Nanobody design against a probable nicotinate-nucleotide adenylyltransferase

The starting design was a 123-residue nanobody (VHH) that could not be placed reliably on its target, a probable nicotinate-nucleotide adenylyltransferase from Pseudomonadota. All structures and outcomes here were computed, and none was measured. Residues are numbered sequentially along each chain, not by an antibody scheme.

Target sequence: MQTIGLLGGTFNPIHFGHLRMAQELADSLSLSAVKFIPSANPPHKPPPQVSSEHRSAMVQLAITGNSQFQFDGRELSRAGASYTVETLESLRDEFGDSASLILIMGSDAFTKLNTWHRWQELIQLCHIALVQRPASTNKESLTKELETFLHNHYTEHVEDLHESSAGLITMQAITPLEISSTAIRQALQLKHSARYLMPENVLDYIAAKQLFSAVSA

Starting design: QVQLVESGGGLVQAGGSLRLSCAASGAISSDFYMTWFRQAPGKEREFVAAVVLGGPETTYLPSVKGRFTISRDNAKNTVYLQMSSLKPEDTAVYYCGGDNDDDIGEGEGADYWGQGTQVTVSS

Co-folded model of the target and the binder:
């Protein structure tokens, strides 16, 4: 069955941390594709000052030349806050039961899953791949509710994700890179270079459009 | 382990001003977002304003832009919301939220929340 990784994020801007994580997961989970899904209105954070059009352009530039990576702009045209369950419902409506959808989530974010909008419905719409980093939270920091939820859905076998459309949680390790969008934005405001933190075409786009260089009045 | 404590709420007449504070304690990184939300009775919690502790980025709900100012004191890990030209529609419980800038599969929930402080604007 076609297996599609779903990587949501603000991507303000996209950088090699995002791209390397997506590629490592595509390899380790044998994904058919990874969809990069930028958010417009994260429900717990402010909307980015850089427009969704610019963030979309940067994502599309960054993934150019990788046939496994796809841009998906469905959240950007949606009014109101960007909720993951609504994105997953839209994807499931598009694919029905014909695709395995795999939501990529940091293990840190998982510790707060039960605070997400309609969080119990997510596992019925997709599988979840938890990304574990060397300093990430272990299961002892989970609430009892989330420990039980993880136990009930967990699989050790990556191949299980290919055999059903939704319902399973797996854990994957990635190579940690110390790259963040916030650090990049701060460096650019100081007139420091972001070279080697992102693809050259994204860096060129940022310079050409004068993004992140100052807080506008 | 981060704790957020709001203060500064109260009753004020329309057109008045109020300053809210949110003090953060614990392990705070320069990438930490601190955000003000509000929730009026019978309504969903809505974003009001945010700032990144380590940088100049600020954002406002359009209906409060020009009336509210978010600021920070990084030495105290404290964020302020200066509210002026207050309207009865600004009446709500104001919550401080905090979140690490995690670029890997970003979540929907704030990592940390304060208990909230009531702001009441009388006509």
């Amino acid at each position: 069955m076609q297996t599609i990784g779903l990587l949501g994020g603000t991507f303000n801007p996209i950088h090699f941390g995002h791209l390397r994580m997506a590629q490592e997961l595509a390899d380790s989970l044998s994904l058919s594709a990874v969809k990069f899904i930028p958010s417009a209105n994260p429900p717990h954070k402010p909307p980015p000052q850089v427009s969704s059009e610019h963030r979309s352009a940067m994502v599309q530039l960054a993934i150019t030349g990788n046939s496994q990576f796809q841009f998906d702009g469905r959240e950007l045209s949606r009014a109101g806050a960007s909720y993951t369950v609504e994105t997953l419902e839209s994807l499931r409506d598009e694919f029905g039961d014909s695709a395995s959808l795999i939501l990529i989530m940091g293990s840190d974010a998982f510790t707060k899953l039960n605070t997400w909008h309609r969080w119990q419905e997510l596992i019925q719409l997709c599988h979840i791949a938890l990304v574990q980093r060397p300093a990430s939270t272990n299961k002892e920091s989970l609430t009892k509710e989330l420990e039980t939820f993880l136990h009930n859905h967990y699989t050790e076998h990556v191949e299980d994700l290919h055999e059903s459309s939704a319902g399973l949680i797996t854990m994957q390790a990635i190579t940690p890179l110390e790259i963040s969008s916030t650090a990049i934005r701060q460096a650019l405001q100081l007139k420091h270079s972001a070279r080697y933190l992102m693809p050259e075409n994204v860096l060129d786009y940022i310079a050409a459009k004068q993004l992140f260089s100052a807080v506008s009045a | 382990q981060v704790q957020l404590v709001e203060s500064g709420g109260g009753l004020v007449q329309a057109g008045g001003s109020l300053r809210l504070s949110c003090a953060a304690s614990g392990a705070i990184s320069s990438d930490f977002y601190m955000t003000w939300f509000r929730q009026a009775p019978g309504k969903e919690r809505e974003f009001v304003a945010a700032v990144v502790l380590g940088g100049p980025e600020t954002t406002y709900l359009p209906s409060v832009k020009g009336r509210f100012t978010i600021s920070r004191d990084n030495a105290k890990n404290t964020v302020y919301l200066q509210m002026s030209s207050l309207k009865p529609e600004d009446t709500a419980v104001y919550y401080c939220g905090g979140d690490n800038d995690d670029d890997i599969g970003e979540g929907e929930g704030a990592d940390y929340w304060g208990q909230g402080t009531q702001v009441t604007v009388s006509s």

Candidate 1. For the variant with A to F at position 110, in CDR3, the predicted affinity declined. The edit replaced a methyl group with a bulky aromatic side chain, but neither version had a pose reliable enough to explain the loss. The starting design remained the running best.

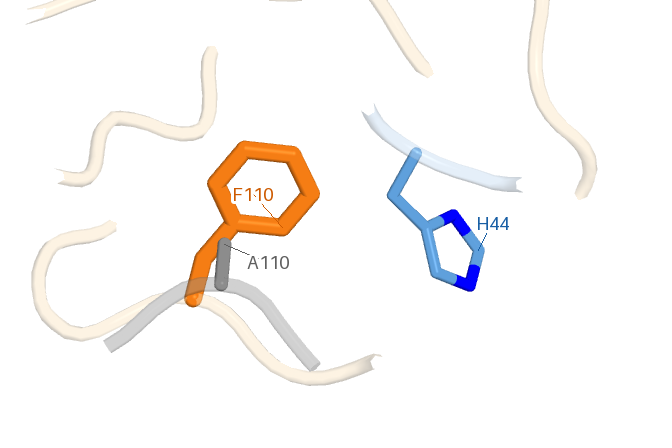
A to F at position 110 near target H44, with the old side chain in gray, the new one in orange and the target in blue. Only one of the repeated predictions is pictured each time, with dashes for its possible hydrogen bonds; the discussion ignores those that don't recur across predictions.

Candidate 2. In our computational screen, G to D at position 55 (CDR2) with I to V at position 104 (CDR3) was predicted to weaken binding. One edit put a charge on a flexible position, and the other shortened a hydrophobic side chain. The pose stayed uncertain, neither edit could be blamed alone, and both were dropped.

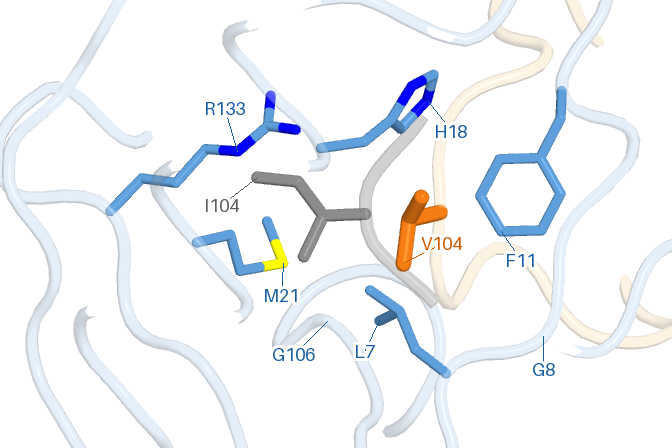
I to V at binder position 104, with target L7, H18, M21 and R133.

Candidate 3. After G to D at position 54 and T to F at position 59, both in CDR2, the binder was expected to bind more loosely. The loop gained an acid and an aromatic ring, but there were no dependable contacts to interpret. Neither edit was kept.

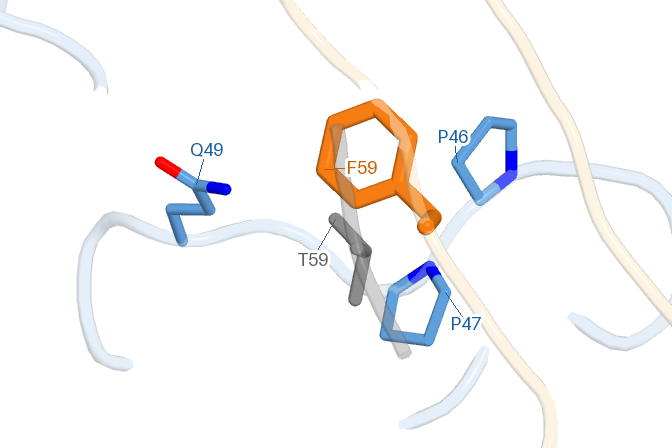
T to F at position 59, with target P46, P47 and Q49.

Candidate 4. For the variant with E to D at position 57 (CDR2) and D to Y at position 103 (CDR3), the computed affinity declined. One acid was shortened and another became aromatic. With the placement still unresolved, the cause was unclear, and the starting design stayed.

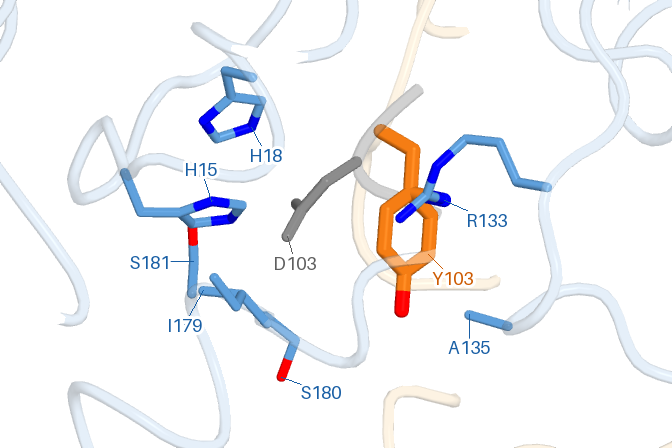
D to Y at position 103, with target H15, H18, R133 and S181.

Candidate 5. In the screen, D to E at position 31, in CDR1, was predicted to leave binding about unchanged. This candidate could be placed, with the longer acid hydrogen-bonding to target S180 and resting against target T182. Those contacts brought no clear advantage, and the edit was not carried forward.

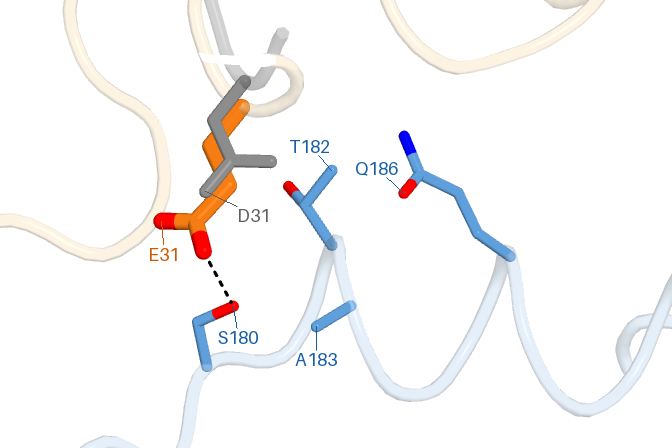
D to E at position 31, with target S180, T182, A183 and Q186.

Candidate 6. After I to L at position 104 and E to D at position 106, both in CDR3, the binder was expected to bind much as before. Each edit preserved the side chain's chemistry while altering its shape or reach. The pose remained uncertain, and the running best did not change.

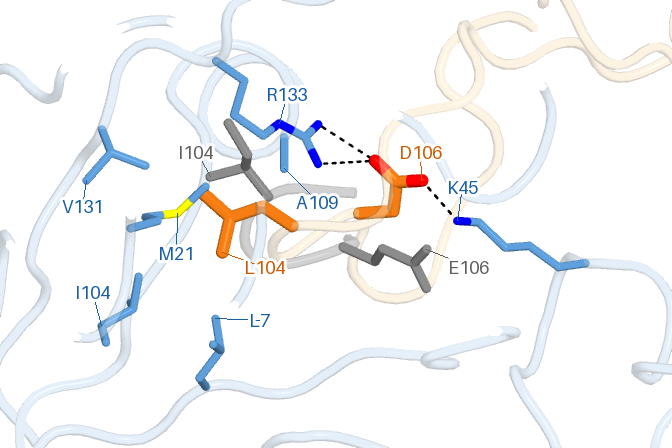
I to L at binder position 104 and E to D at position 106, with target L7, M21, K45 and R133.

Candidate 7. For the variant with S to M at position 30 (CDR1) and D to P at position 111 (CDR3), the predicted affinity improved. The binder now had a defined pose, in which its P111 lay against target H44 and its M30 made no consistent contact. Proline removed a charge and restricted the backbone, which may have steadied CDR3, although neither edit was tested alone. Both entered the running best.

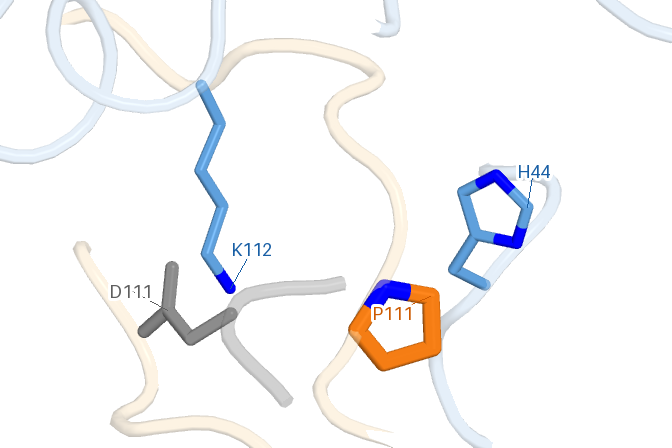
D to P at position 111, with target H44 and K112.

Candidate 8. On this new background, A to F at position 110 was predicted to weaken binding. Binder A110 had sat against target T115, with backbone hydrogen bonds to target K112 and T115. The phenylalanine lay against target H44 and K45 instead, and binder P111 lost its contact with that histidine. The salt bridge from binder D102 to target R133 and the hydrogen bond from binder D103 to target S181 also went. The ring was probably too large for the alanine's place, in keeping with candidate 1, and alanine stayed.

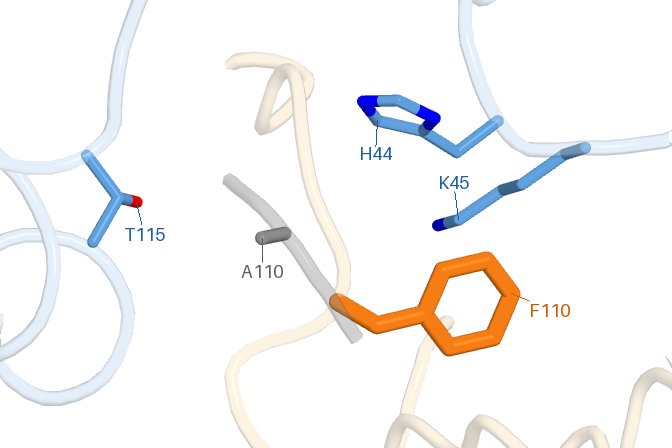
A to F at position 110, with target H44, K45 and T115.

Candidate 9. After E to H at position 106, in CDR3, the binder was expected to bind tighter. The glutamate had touched target G9 and T10, hydrogen-bonded to T10 and formed a salt bridge with target K45. The histidine occupied a different patch, among target S39, E75, S82 and T84, and hydrogen-bonded to E75 and T84. A ring that can both pack and donate hydrogen bonds plausibly suited this patch, where E75 would repel another acid. Elsewhere, binder I104 gained contact with target L7, and binder D102 moved away from the like charge of target D108. These changes apparently outweighed the loss of two other links, binder D101 to target T182 and binder D102 to target R133. The edit joined the running best.

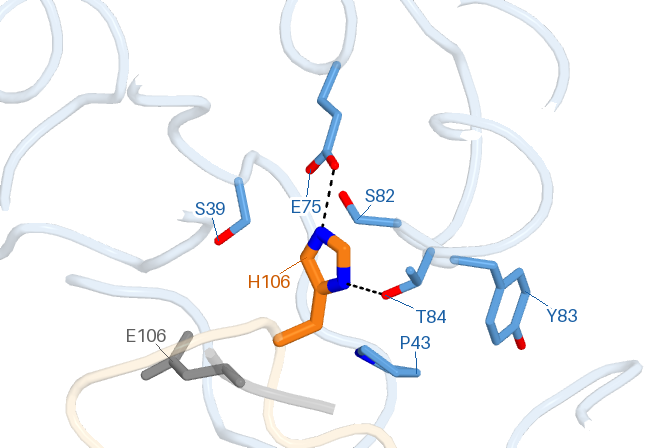
E to H at position 106, with the old binder laid onto the new pose near target S39, E75, S82 and T84.

Candidate 10. For the variant with I to G at position 104, the modelled affinity declined. The isoleucine had nestled against target L7, on a strand, and M21, on a helix. Glycine only grazed target L7, G8, H18 and the target's own I104. Binder H106 also traded its contacts with target S39 and S82 for one with G8. Uncovering the hydrophobic patch probably cost more than a regained hydrogen bond from binder D101 to target T182 returned, and the edit was dropped.

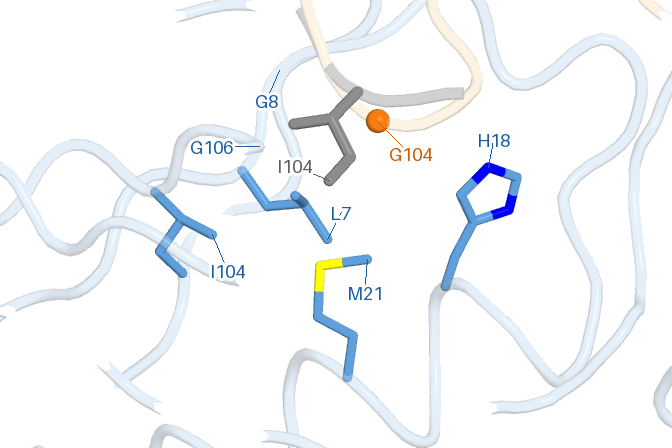
I to G at binder position 104, with target L7, G8, H18 and M21.

Candidate 11. In the screen, E to Q at position 57, in CDR2, was predicted to weaken binding. The glutamate had lain along target R185 and formed a salt bridge with it, whereas the glutamine rested on target Q49. Since the two side chains are similar in size, the lost charge was the likeliest cause. New CDR3 contacts, including a backbone hydrogen bond from binder G105 to target G9, did not compensate. Glutamate was retained.

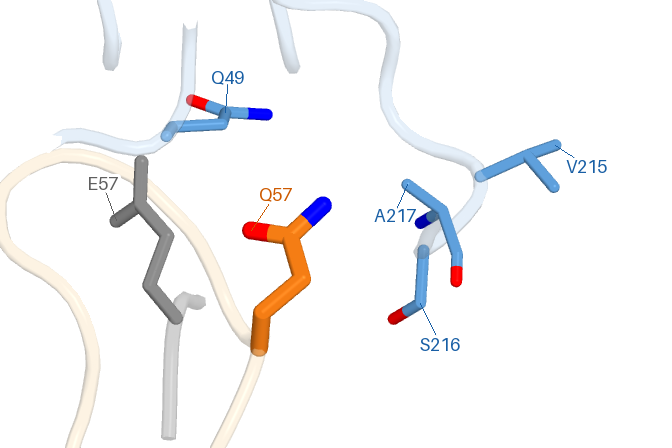
E to Q at position 57, with the old binder laid onto the new pose near target Q49, V215, S216 and A217.

Candidate 12. After Y to I at position 33 (CDR1) and I to G at position 104, the binder was expected to bind more loosely. The tyrosine had covered target K45 and P46, but isoleucine reached only P46. Binder G104 made a backbone hydrogen bond to target R133 in place of the packing against L7 and M21. Target K45 switched its salt bridge from binder D101 to D99, and binder H106 lost packing with target S39 and E75. Either edit could have contributed, and neither was kept.

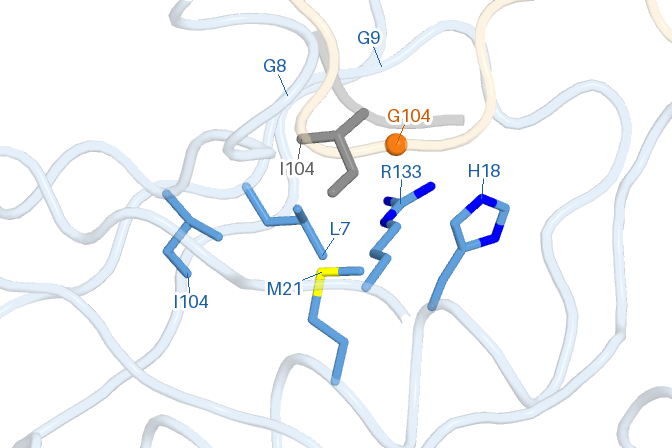
I to G at binder position 104, with target L7, M21 and R133.

Candidate 13. For the variant with G to H at position 54 and I to G at position 104, the predicted affinity declined. Binder G54 had only skimmed target T182 and Q186, while the histidine made a backbone hydrogen bond to Q186. Binder position 104 again lost its hold on target L7 and M21. Candidate 10 suggested that this loss could account for the result, leaving the histidine's own effect unknown. The running best stood.

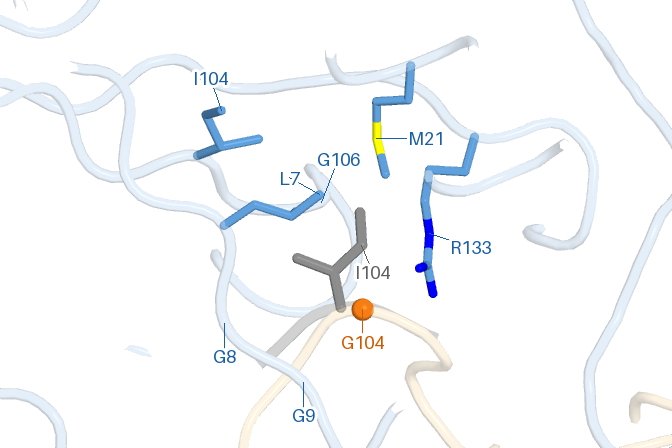
I to G at binder position 104, with target L7, G8, G9 and M21.

Candidate 14. In the screen, T to E at position 58, in CDR2, was predicted to strengthen binding. Both residues made the same backbone hydrogen bond to target Q49, so the contacts did not explain the gain. The edit was added to the running best.

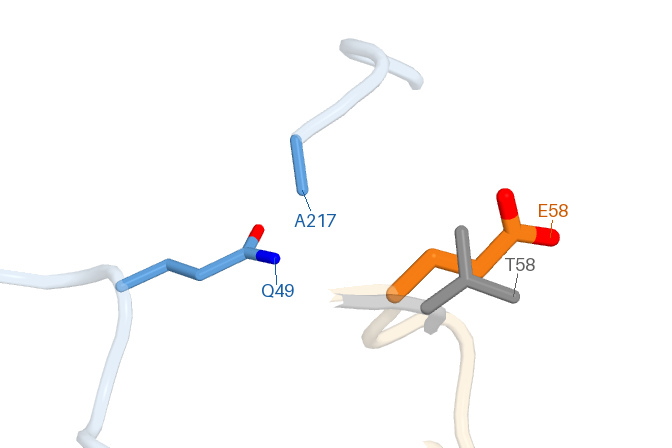
T to E at position 58, with target Q49 and A217.

Candidate 15. After I to G at position 104 on the updated running best, the binder was expected to bind more loosely. Packing against target L7 and M21 gave way to faint contact with target G8, G9 and H18. Binder G105 lost its backbone hydrogen bond to target G8, and binder H106 and E108 lost packing with target S82 and T84, respectively. The isoleucine thus seemed to help seat the neighbouring stretch of CDR3, and it stayed.

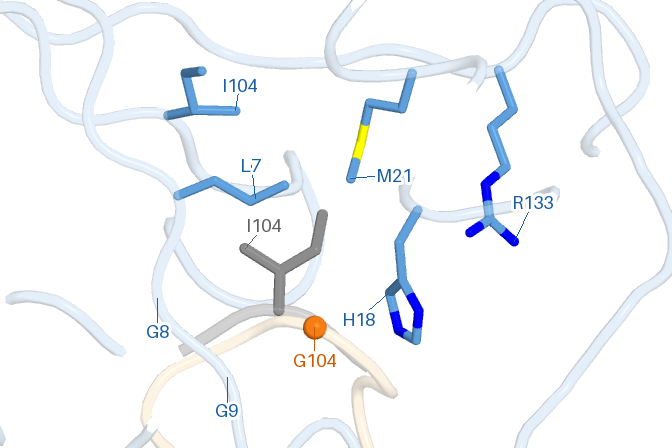
I to G at binder position 104, with target L7, G8, G9, H18 and M21.

Candidate 16. For the variant with G to L at position 54, the computed affinity declined. The backbone hydrogen bond that glycine now made to target Q186 survived, and the leucine side chain added no contact. Binder D102 came close to target D108, a possible source of repulsion, but the local contacts offered no clear explanation. Glycine was retained.

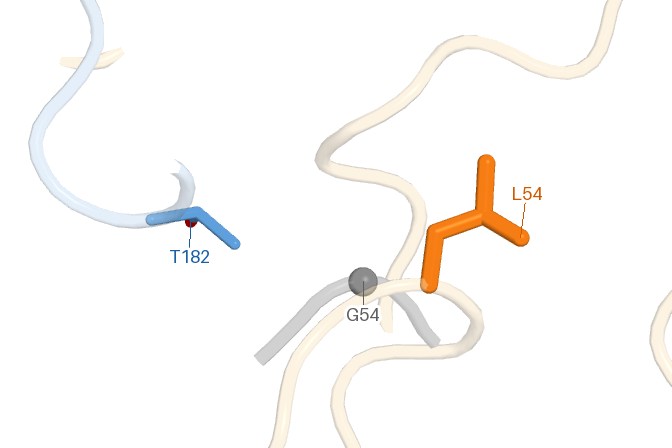
G to L at position 54, with target T182.

Candidate 17. In the screen, Y to V at position 33 was predicted to weaken binding greatly. The tyrosine had spanned target H44, K45 and P46, whereas valine touched only P46. Binder D101 also lost its packing and salt bridge with target K45, and new contacts from binder F47, N100 and D101 did not make up the difference. Like isoleucine in candidate 12, a smaller branched residue appeared unable to cover this target loop as the ring had. The edit was dropped.

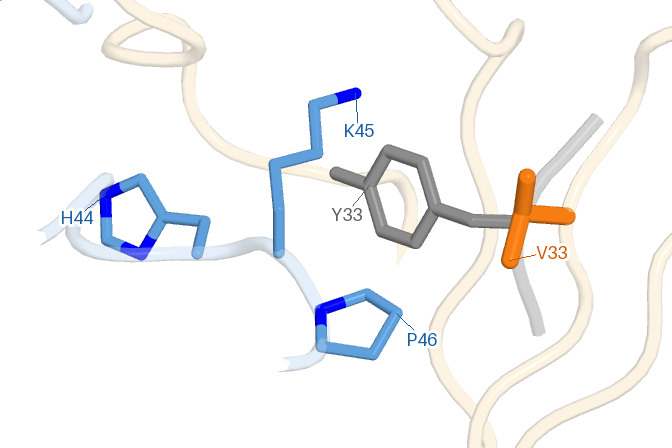
Y to V at position 33, with target H44, K45 and P46.

The best design overall was candidate 14, which carried S to M at position 30, T to E at position 58, E to H at position 106 and D to P at position 111. Its predicted binding was far better than that of the starting design, and its interface was modelled with moderate confidence.

Final design: QVQLVESGGGLVQAGGSLRLSCAASGAISMDFYMTWFRQAPGKEREFVAAVVLGGPEETYLPSVKGRFTISRDNAKNTVYLQMSSLKPEDTAVYYCGGDNDDDIGHGEGAPYWGQGTQVTVSS

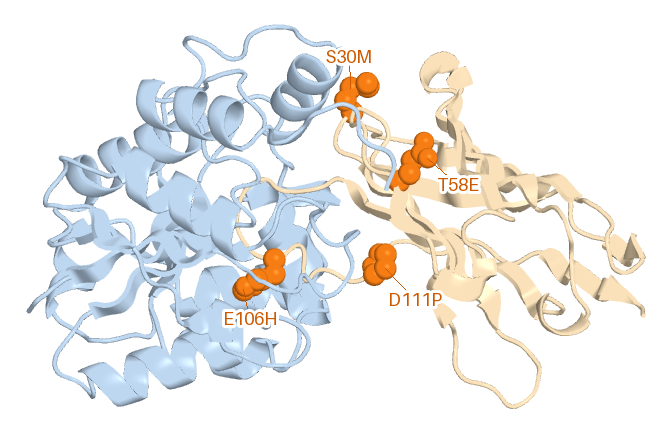
The final complex, with the target in pale blue, the binder in pale orange and the side chains that differ from the start as orange spheres.

The predictions favored an interface carried mainly by CDR3. That loop did best with a bulky aliphatic side chain at position 104 against target L7 and M21, histidine at 106 bonding to target E75 and T84, and a small residue at 110 beside target T115. Outside CDR3, they favored tyrosine at 33 across the target's H44 to P46 loop, glutamate at 57 paired with target R185 and, for unclear reasons, glutamate at 58. Proline at 111 and methionine at 30 were supported only as a pair. Binder D99 and D101 formed salt bridges with target K112 and K45, and binder E108 sat among target P43, Y83, T84 and W116, although these three acids were never edited. The changes the predictions disfavored were stripping the side chain from 104, replacing the ring at 33 with a small branched residue, neutralizing 57, and adding hydrophobic bulk at 54 or 110.